Biochemist: The target is the protein ninH from Acinetobacter, possibly just one domain of it. The site of interest spans several helices and neighbouring loops, and the binder is an 88-residue minibinder.

Target sequence: MTTLFPAEFFDANKGTAYQTALAQFEKPLLKATMIKCHGNQTKAAEILGLNRGTLRKKLDMYGMLNNRGGW

Starting binder: SNHLSSRENLALLGRAFTETFLEIKGDGRPKSLRLVKRTARRRARKYRKYPEVSQSFLRLAKAAEKRAKNGKVSAAKQFAAFKEALLQ

Modelled complex:
Amino acid sequence: MTTLFPAEFFDANKGTAYQTALAQFEKPLLKATMIKCHGNQTKAAEILGLNRGTLRKKLDMYGMLNNRGGW
Amino acid sequence: SNHLSSRENLALLGRAFTETFLEIKGDGRPKSLRLVKRTARRRARKYRKYPEVSQSFLRLAKAAEKRAKNGKVSAAKQFAAFKEALLQ
């Protein structure tokens, strides 16, 4: 049975495997959602099922926070 | 079969789940777990040449079916279910 995360993935990411996997999926989802919402954080948070504060923290963590609204 | 590295498979899976999540939830409206299951099964077939990706979608379909039997779905729980399907 093929696994979602092959052994090489965990060897290459020792000690950070969970956070690396999480970022791998969160970054593209956050980016695509913000583009779809034209930078509207309230709408994006609604689509993602996150409160707005949590969304802002994630955007900031990934370097995606933008005061100009250029999505 | 296709010769994707582990990183290439993970990147493909991330993009595929992003597209799938937005196909289901992109308009911000509540959706049924039957739609999630059906969509996940369609995506598993689309990616059948990439077993890691296809199986992740089958896990999503199974999780959606299980949650439908137990009732309630919130937007936050749908996002968490996607993440659990990816990581299990």

What are we comparing against?

Structural biologist: Each variant is made from the working design, the best so far, and compared with it. Every structure and every effect on binding here comes from computation rather than experiment. The starting binder has no reliable placement on the target, so its residues have no contacts we can trust.

Biochemist: The first variant combines F21→Y and K25→R in binder helix 1 with S56→V and R59→G in helix 3. What happens?

Structural biologist: Computed binding stays about the same, and the changes are dropped. The helix 1 changes preserve an aromatic ring and a positive charge, but the placement remains too uncertain to interpret.

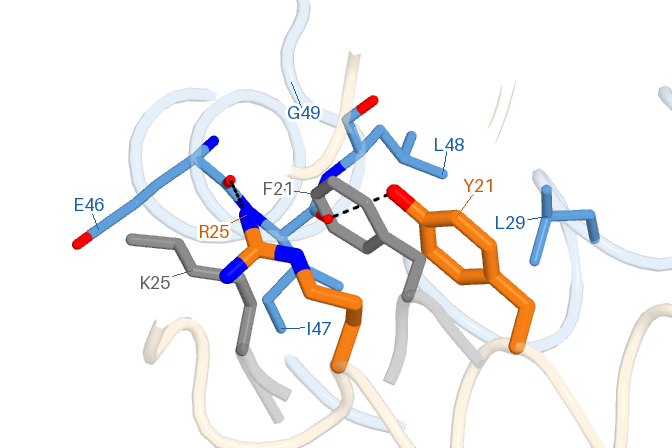
F21→Y and K25→R, with old side chains in gray, new ones in orange, and target L29, E46, I47, L48 and G49 in blue. These views use one predicted model apiece and draw its polar contacts as dashes; the text follows the consensus of the predictions, so the two can differ.

Biochemist: What about F21→H alone?

Structural biologist: It is predicted to weaken binding. Histidine is smaller and more polar than phenylalanine, so lost hydrophobic surface may matter, though there is no dependable pose to confirm that.

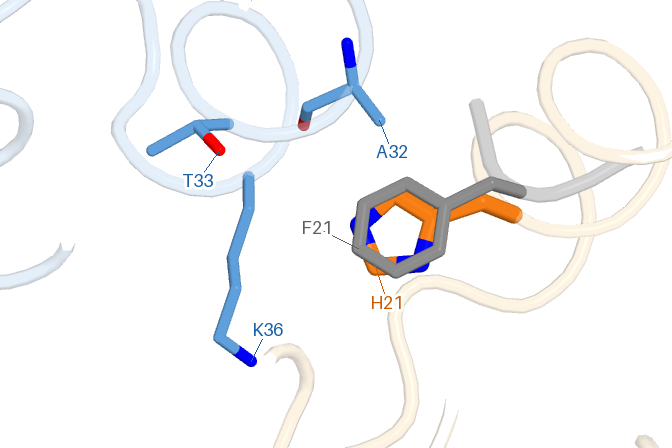
F21→H with target A32, T33 and K36, the old binder overlaid on the new pose.

Biochemist: And F79→R, in helix 4?

Structural biologist: Computed binding goes down. The placement is still unresolved, but a charged side chain may be a poor substitute for a nonpolar ring here.

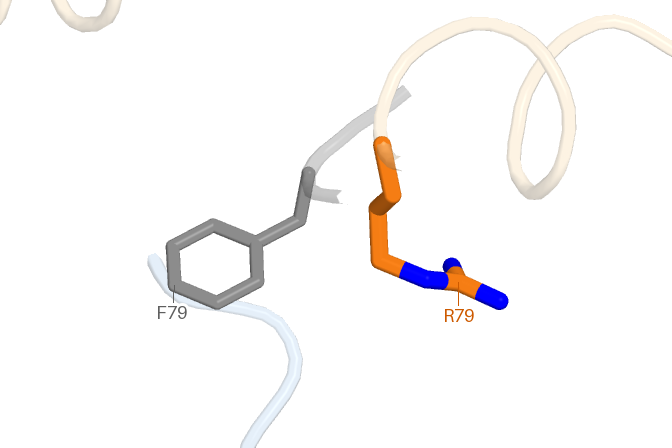
F79→R, the old binder overlaid on the new pose, with no target residue near enough to draw.

Biochemist: Suppose T18→K in helix 1 comes with A76→T in helix 4.

Structural biologist: That pair gives a predicted loss. Both side chains grow and one gains a charge, but this variant cannot separate their effects.

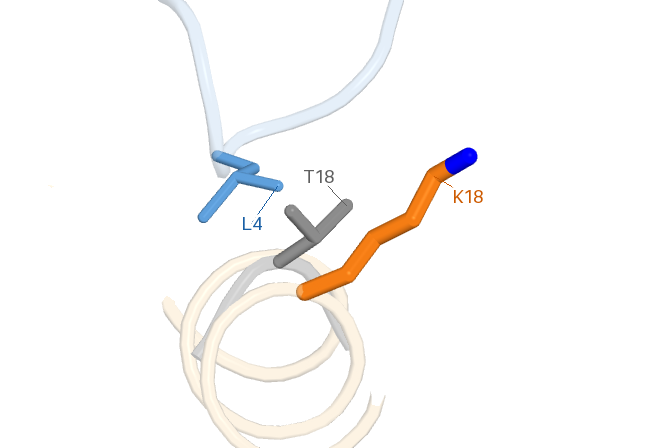
T18→K with target L4, the old binder superimposed on the new pose.

Biochemist: How do G14→L, T18→V and F21→M in helix 1 fare alongside E52→Y in helix 3?

Structural biologist: The variant is predicted to bind worse and has no settled pose. Adding hydrophobic character at several positions is apparently not enough.

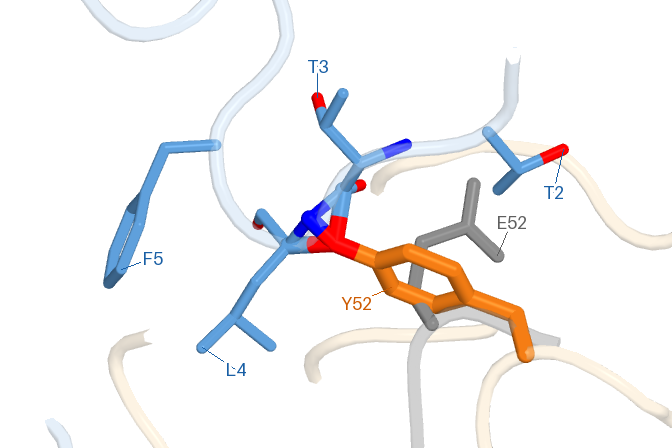
E52→Y with target T2, T3, L4 and F5.

Biochemist: What does T18→K do by itself?

Structural biologist: The predicted effect is negative, so the earlier loss did not require A76→T. Lysine's length or charge may be unsuitable, but no trustworthy contacts show which.

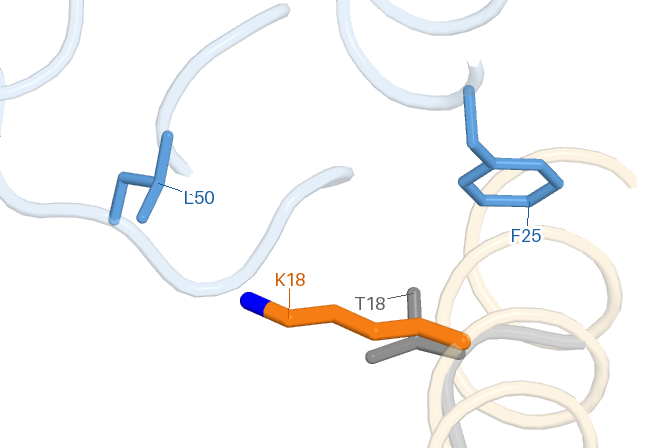
T18→K with target F25 and L50, the old binder overlaid on the new pose.

Biochemist: Next, A11→S in helix 1 and A75→P in helix 4?

Structural biologist: Computed binding is essentially unchanged, and the placement stays uncertain. The changes could each be neutral or could offset one another. Neither is kept.

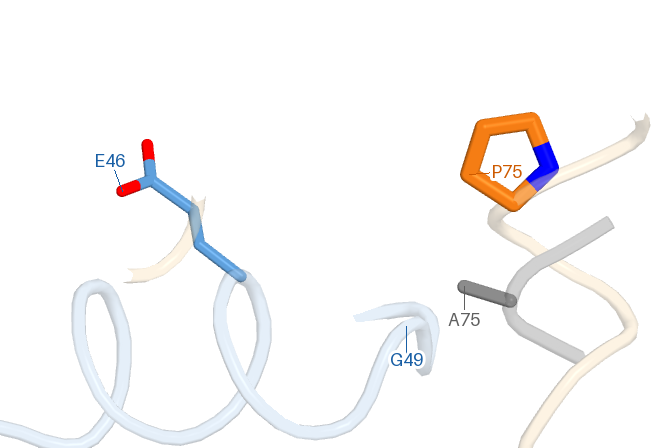
A75→P with target E46 and G49.

Biochemist: What about replacing leucines, with L10→E, L13→I and L22→F in helix 1 and L87→I in helix 4?

Structural biologist: Together they are predicted to weaken binding. A new charge, a larger ring or isoleucine's branching near the backbone could each disturb packing, but the model cannot locate the cause.

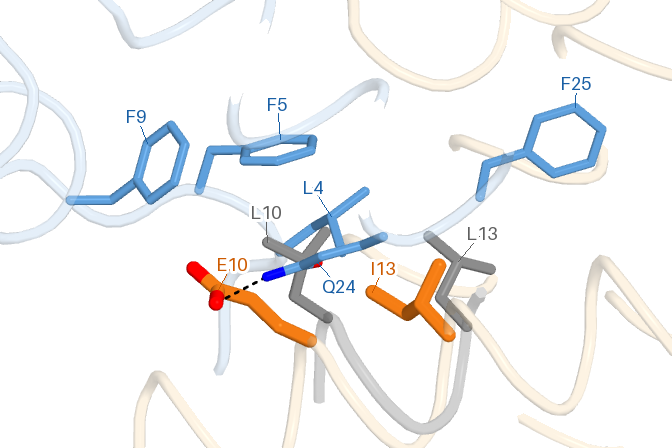
L10→E and L13→I with target L4, F5, F9, Q24 and F25.

Biochemist: And S6→V with F21→A, both in helix 1?

Structural biologist: Computed binding goes down, again without a credible pose. Removing the ring may be costly, consistent with F21→H, although S6→V could contribute. The starting binder remains the working design.

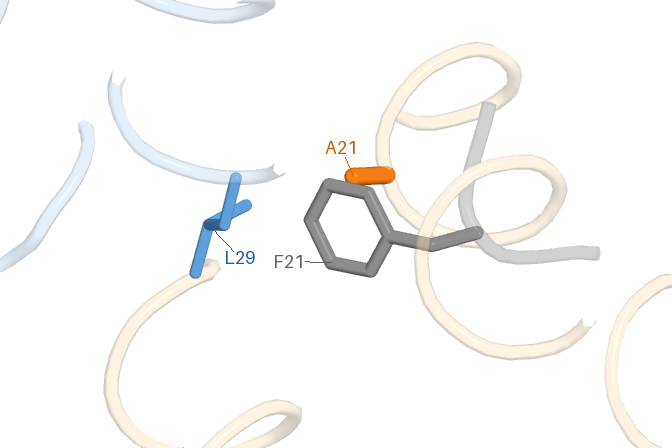
F21→A with target L29, the old binder superimposed on the new pose.

Biochemist: What happens with R59→L in helix 3 and A75→P in helix 4?

Structural biologist: This variant is predicted to bind better and becomes the working design. It has a well-defined pose, in which binder P75 grazes target G49 and binder L59 makes no consistent contact with the target. Such sparse contacts explain little. Proline restricts the backbone and leucine favors helices, so the pair may act through the binder's shape, but neither can be credited alone.

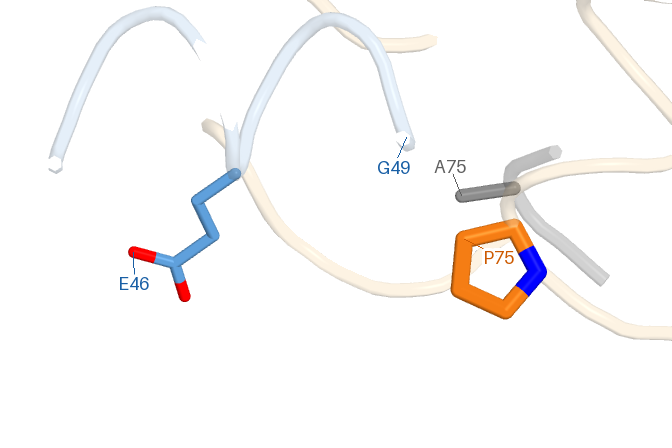
A75→P alongside target E46 and G49.

Biochemist: In that design, binder A11 just brushes target Q24. What does A11→S do?

Structural biologist: It brings a large predicted loss, and the pose becomes unreliable. So light a contact hardly accounts for that. Serine is more polar and less favorable in a helix, which might unsettle helix 1. It may also have masked a benefit when paired with A75→P earlier.

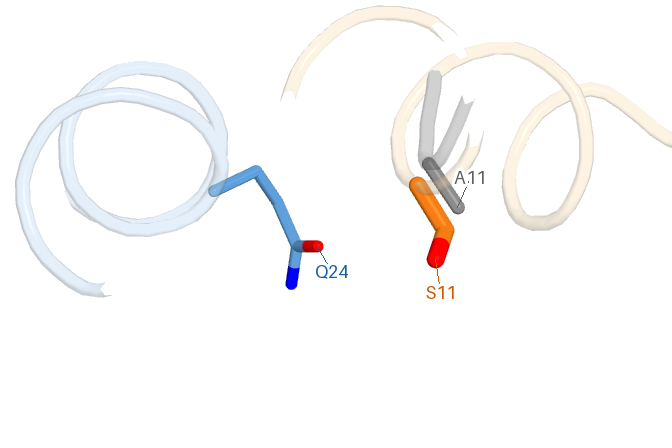
A11→S with target Q24.

Biochemist: Binder Q78, in helix 4, has no persistent contact with the target. What about Q78→A?

Structural biologist: Computed binding goes down sharply, and the binder loses its defined placement. The contacts offer no explanation.

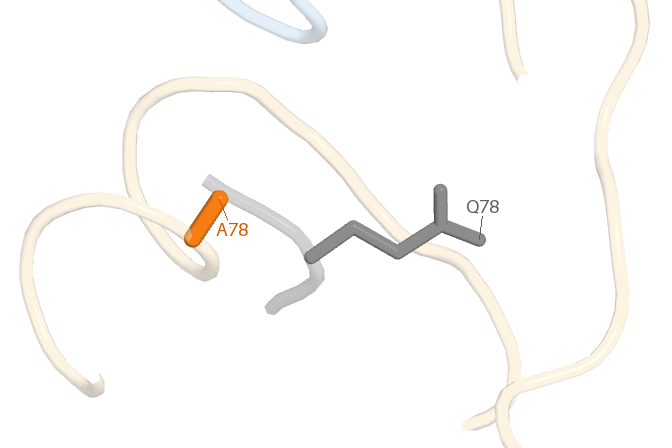
Q78→A, the variant overlaid on the earlier design's pose, with no target residue near enough to draw.

Biochemist: Binder F21 rests against target L29 and L48, and binder F82, in helix 4, against target F25. How about F21→V with F82→V?

Structural biologist: The predicted effect is strongly negative, with no reliable pose left. Valine is hydrophobic but probably too short to fill the space of a ring, and it suits helices less well. Either change could be responsible.

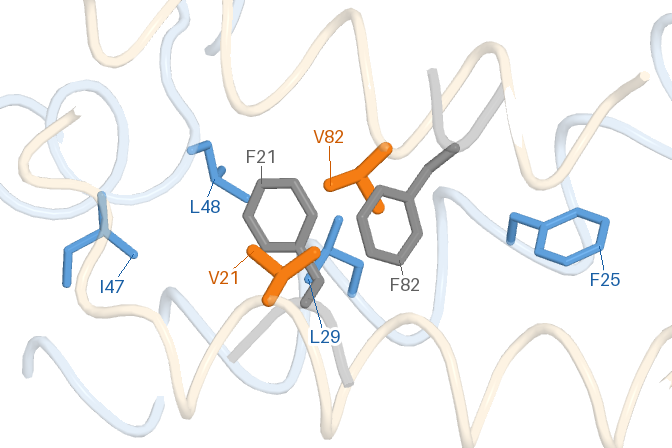
F21→V and F82→V with target F25, L29, I47 and L48.

Biochemist: Binder K25, in helix 1, lightly contacts target E46, I47, L48 and G49. What does K25→M do?

Structural biologist: Computed binding goes up a great deal, making this the working design. M25 itself only skims target I47. Elsewhere, binder F79 and K83 gain packing against target F25, while binder E52 loses its packing on target L4. My inference is that an uncharged side chain sits more comfortably beside target I47 and lets helix 4 settle against the site.

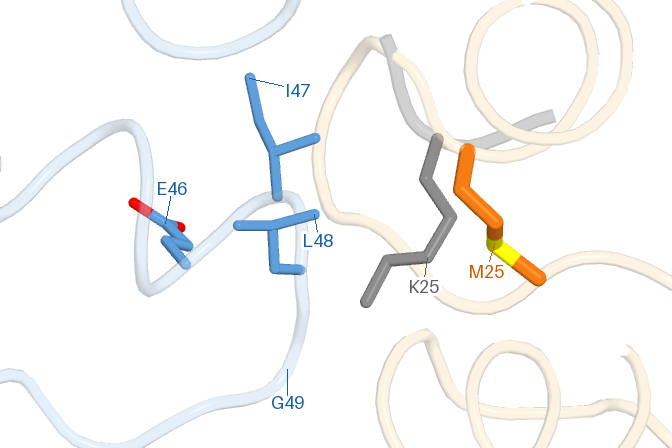
K25→M with target E46, I47, L48 and G49.

Biochemist: Binder K83, in helix 4, now lies against target L22 and F25, close to the like charge of target K58. What about K83→E?

Structural biologist: It is predicted to bind far worse, despite removing that apparent repulsion. E83 keeps target L22 but loses target F25. Binder F79 also gives up target F25 and E26 for target L48, while binder F21 gains target I47. Lysine's long hydrocarbon stem probably supplies packing that the shorter glutamate cannot, and the nearby acidic target E26 may disfavor another negative charge.

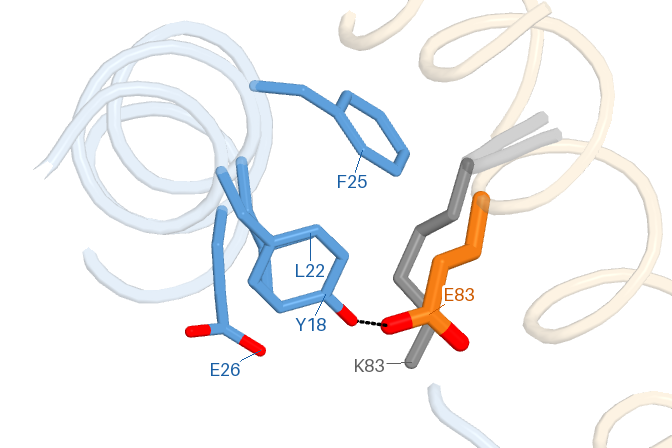
K83→E with target Y18, L22, F25 and E26.

Biochemist: Consider N9→D, E52→L, F79→D and L86→I together. What do the old residues touch, and what follows?

Structural biologist: Binder N9 and E52 have no stable target contacts. In helix 4, F79 nestles among target F25, E26, L29 and L50, and L86 meets target L22 and F25. The variant gives a large predicted loss and no dependable pose. Putting aspartate into a mostly hydrophobic patch is a plausible cause, in line with F79→R, but it is not isolated here.

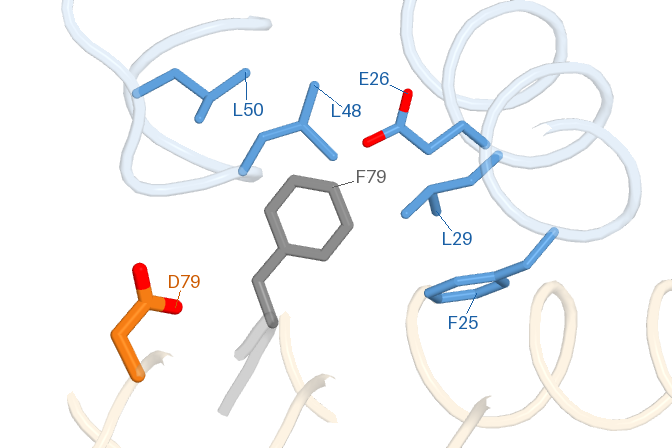
F79→D with target F25, E26, L29, L48 and L50, the variant overlaid on the earlier design's pose.

Biochemist: And F17→D and M25→E in helix 1, with P75→I and L86→I in helix 4?

Structural biologist: Binder F17 leans on target F25, and binder L86 on target L22 and F25. Binder M25 grazes target I47, and binder P75 skims target E46 through G49. Changing all four is predicted to weaken binding greatly, and the placement becomes uncertain. Two acids facing nonpolar surface may be costly, though losing the proline or reshaping L86 could also matter.

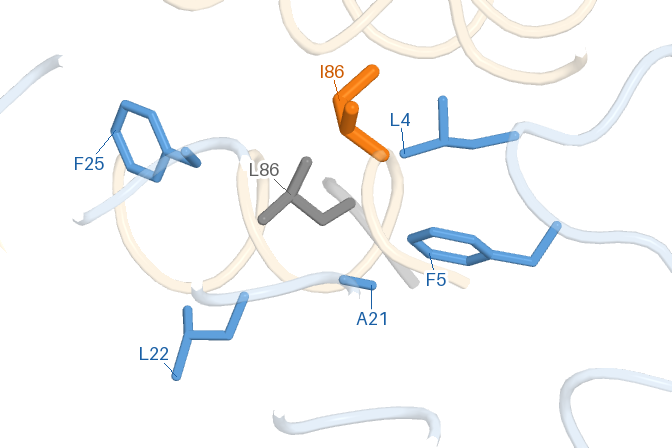
L86→I with target L4, F5, A21, L22 and F25, the variant overlaid on the earlier design's pose.

Biochemist: What about R7→E and R15→D in helix 1, E52→P in helix 3 and Q78→A in helix 4? None of the old residues holds a steady contact with the target.

Structural biologist: The combination is a predicted gain, and all four changes are kept. Binder P52 packs against target L4, binder E7 brushes target F9, and binder D15 lightly meets target Q24 and P28. Binder F21 also gains packing on target I47. Proline's nonpolar ring may suit the target's loop leucine, but no single change can claim the gain. Q78→A, so damaging alone in an earlier design, is tolerated here, which suggests that its effect depends on the surrounding sequence.

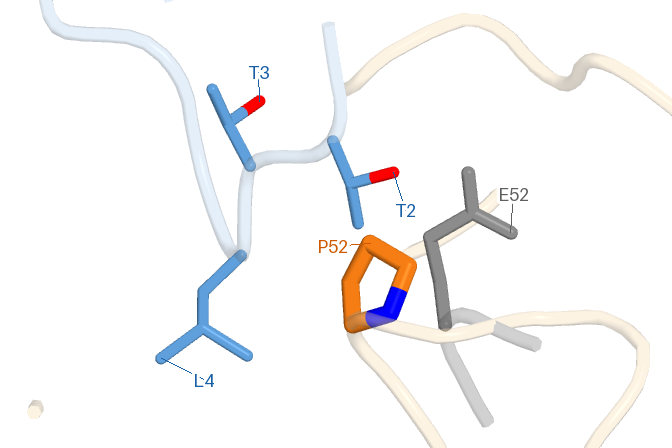
E52→P with target T2, T3 and L4.

Biochemist: Which design comes out best overall?

Structural biologist: That last variant, which carries R7→E, R15→D, K25→M, E52→P, R59→L, A75→P and Q78→A. It is predicted to bind far better than the starting binder, with a confidently modelled interface.

Final binder: SNHLSSEENLALLGDAFTETFLEIMGDGRPKSLRLVKRTARRRARKYRKYPPVSQSFLLLAKAAEKRAKNGKVSPAKAFAAFKEALLQ

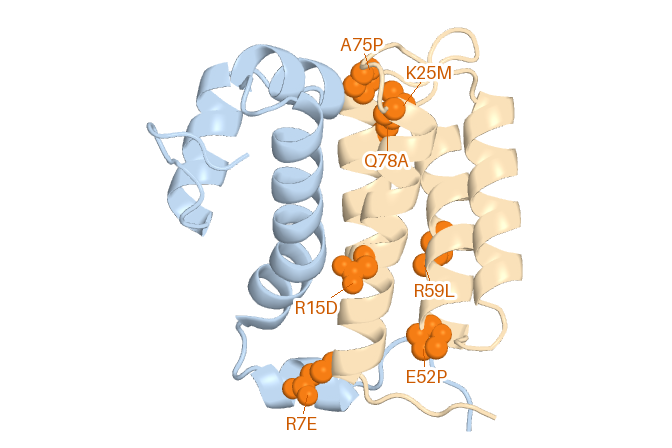
The whole final complex, with the target pale blue, the binder pale orange, and side chains that differ from the start as orange spheres.

Biochemist: So what does this target want from a binder?

Structural biologist: The predictions favor two helices covering the hydrophobic surface around target F25 and L29. Binder F17, F79, F82, K83 and L86 converge on target F25, while binder F21 spans target L29, I47 and L48. Large nonpolar rings appear preferred at binder positions 21 and 79. The same may hold at 17 and 82, as may leucine at 86, though that evidence comes only from combined changes. At 83, lysine is favored over glutamate, probably for its long stem.

Binder T18 packs against target P28 and L29 and hydrogen-bonds to the latter's backbone, a job suited to a short polar side chain. Binder L10, L22 and L87 extend the nonpolar face. Around the edge, the predictions favor methionine at binder position 25 and alanine at 11, while the prolines at 52 and 75 are supported only as parts of combinations.

The predictions argue against shrinking the central rings or replacing them with charges, and against lysine at binder position 18 or serine at 11. They also discourage reversing a charge without considering the packing its side chain provides, or assuming that a residue with no target contact is free to change.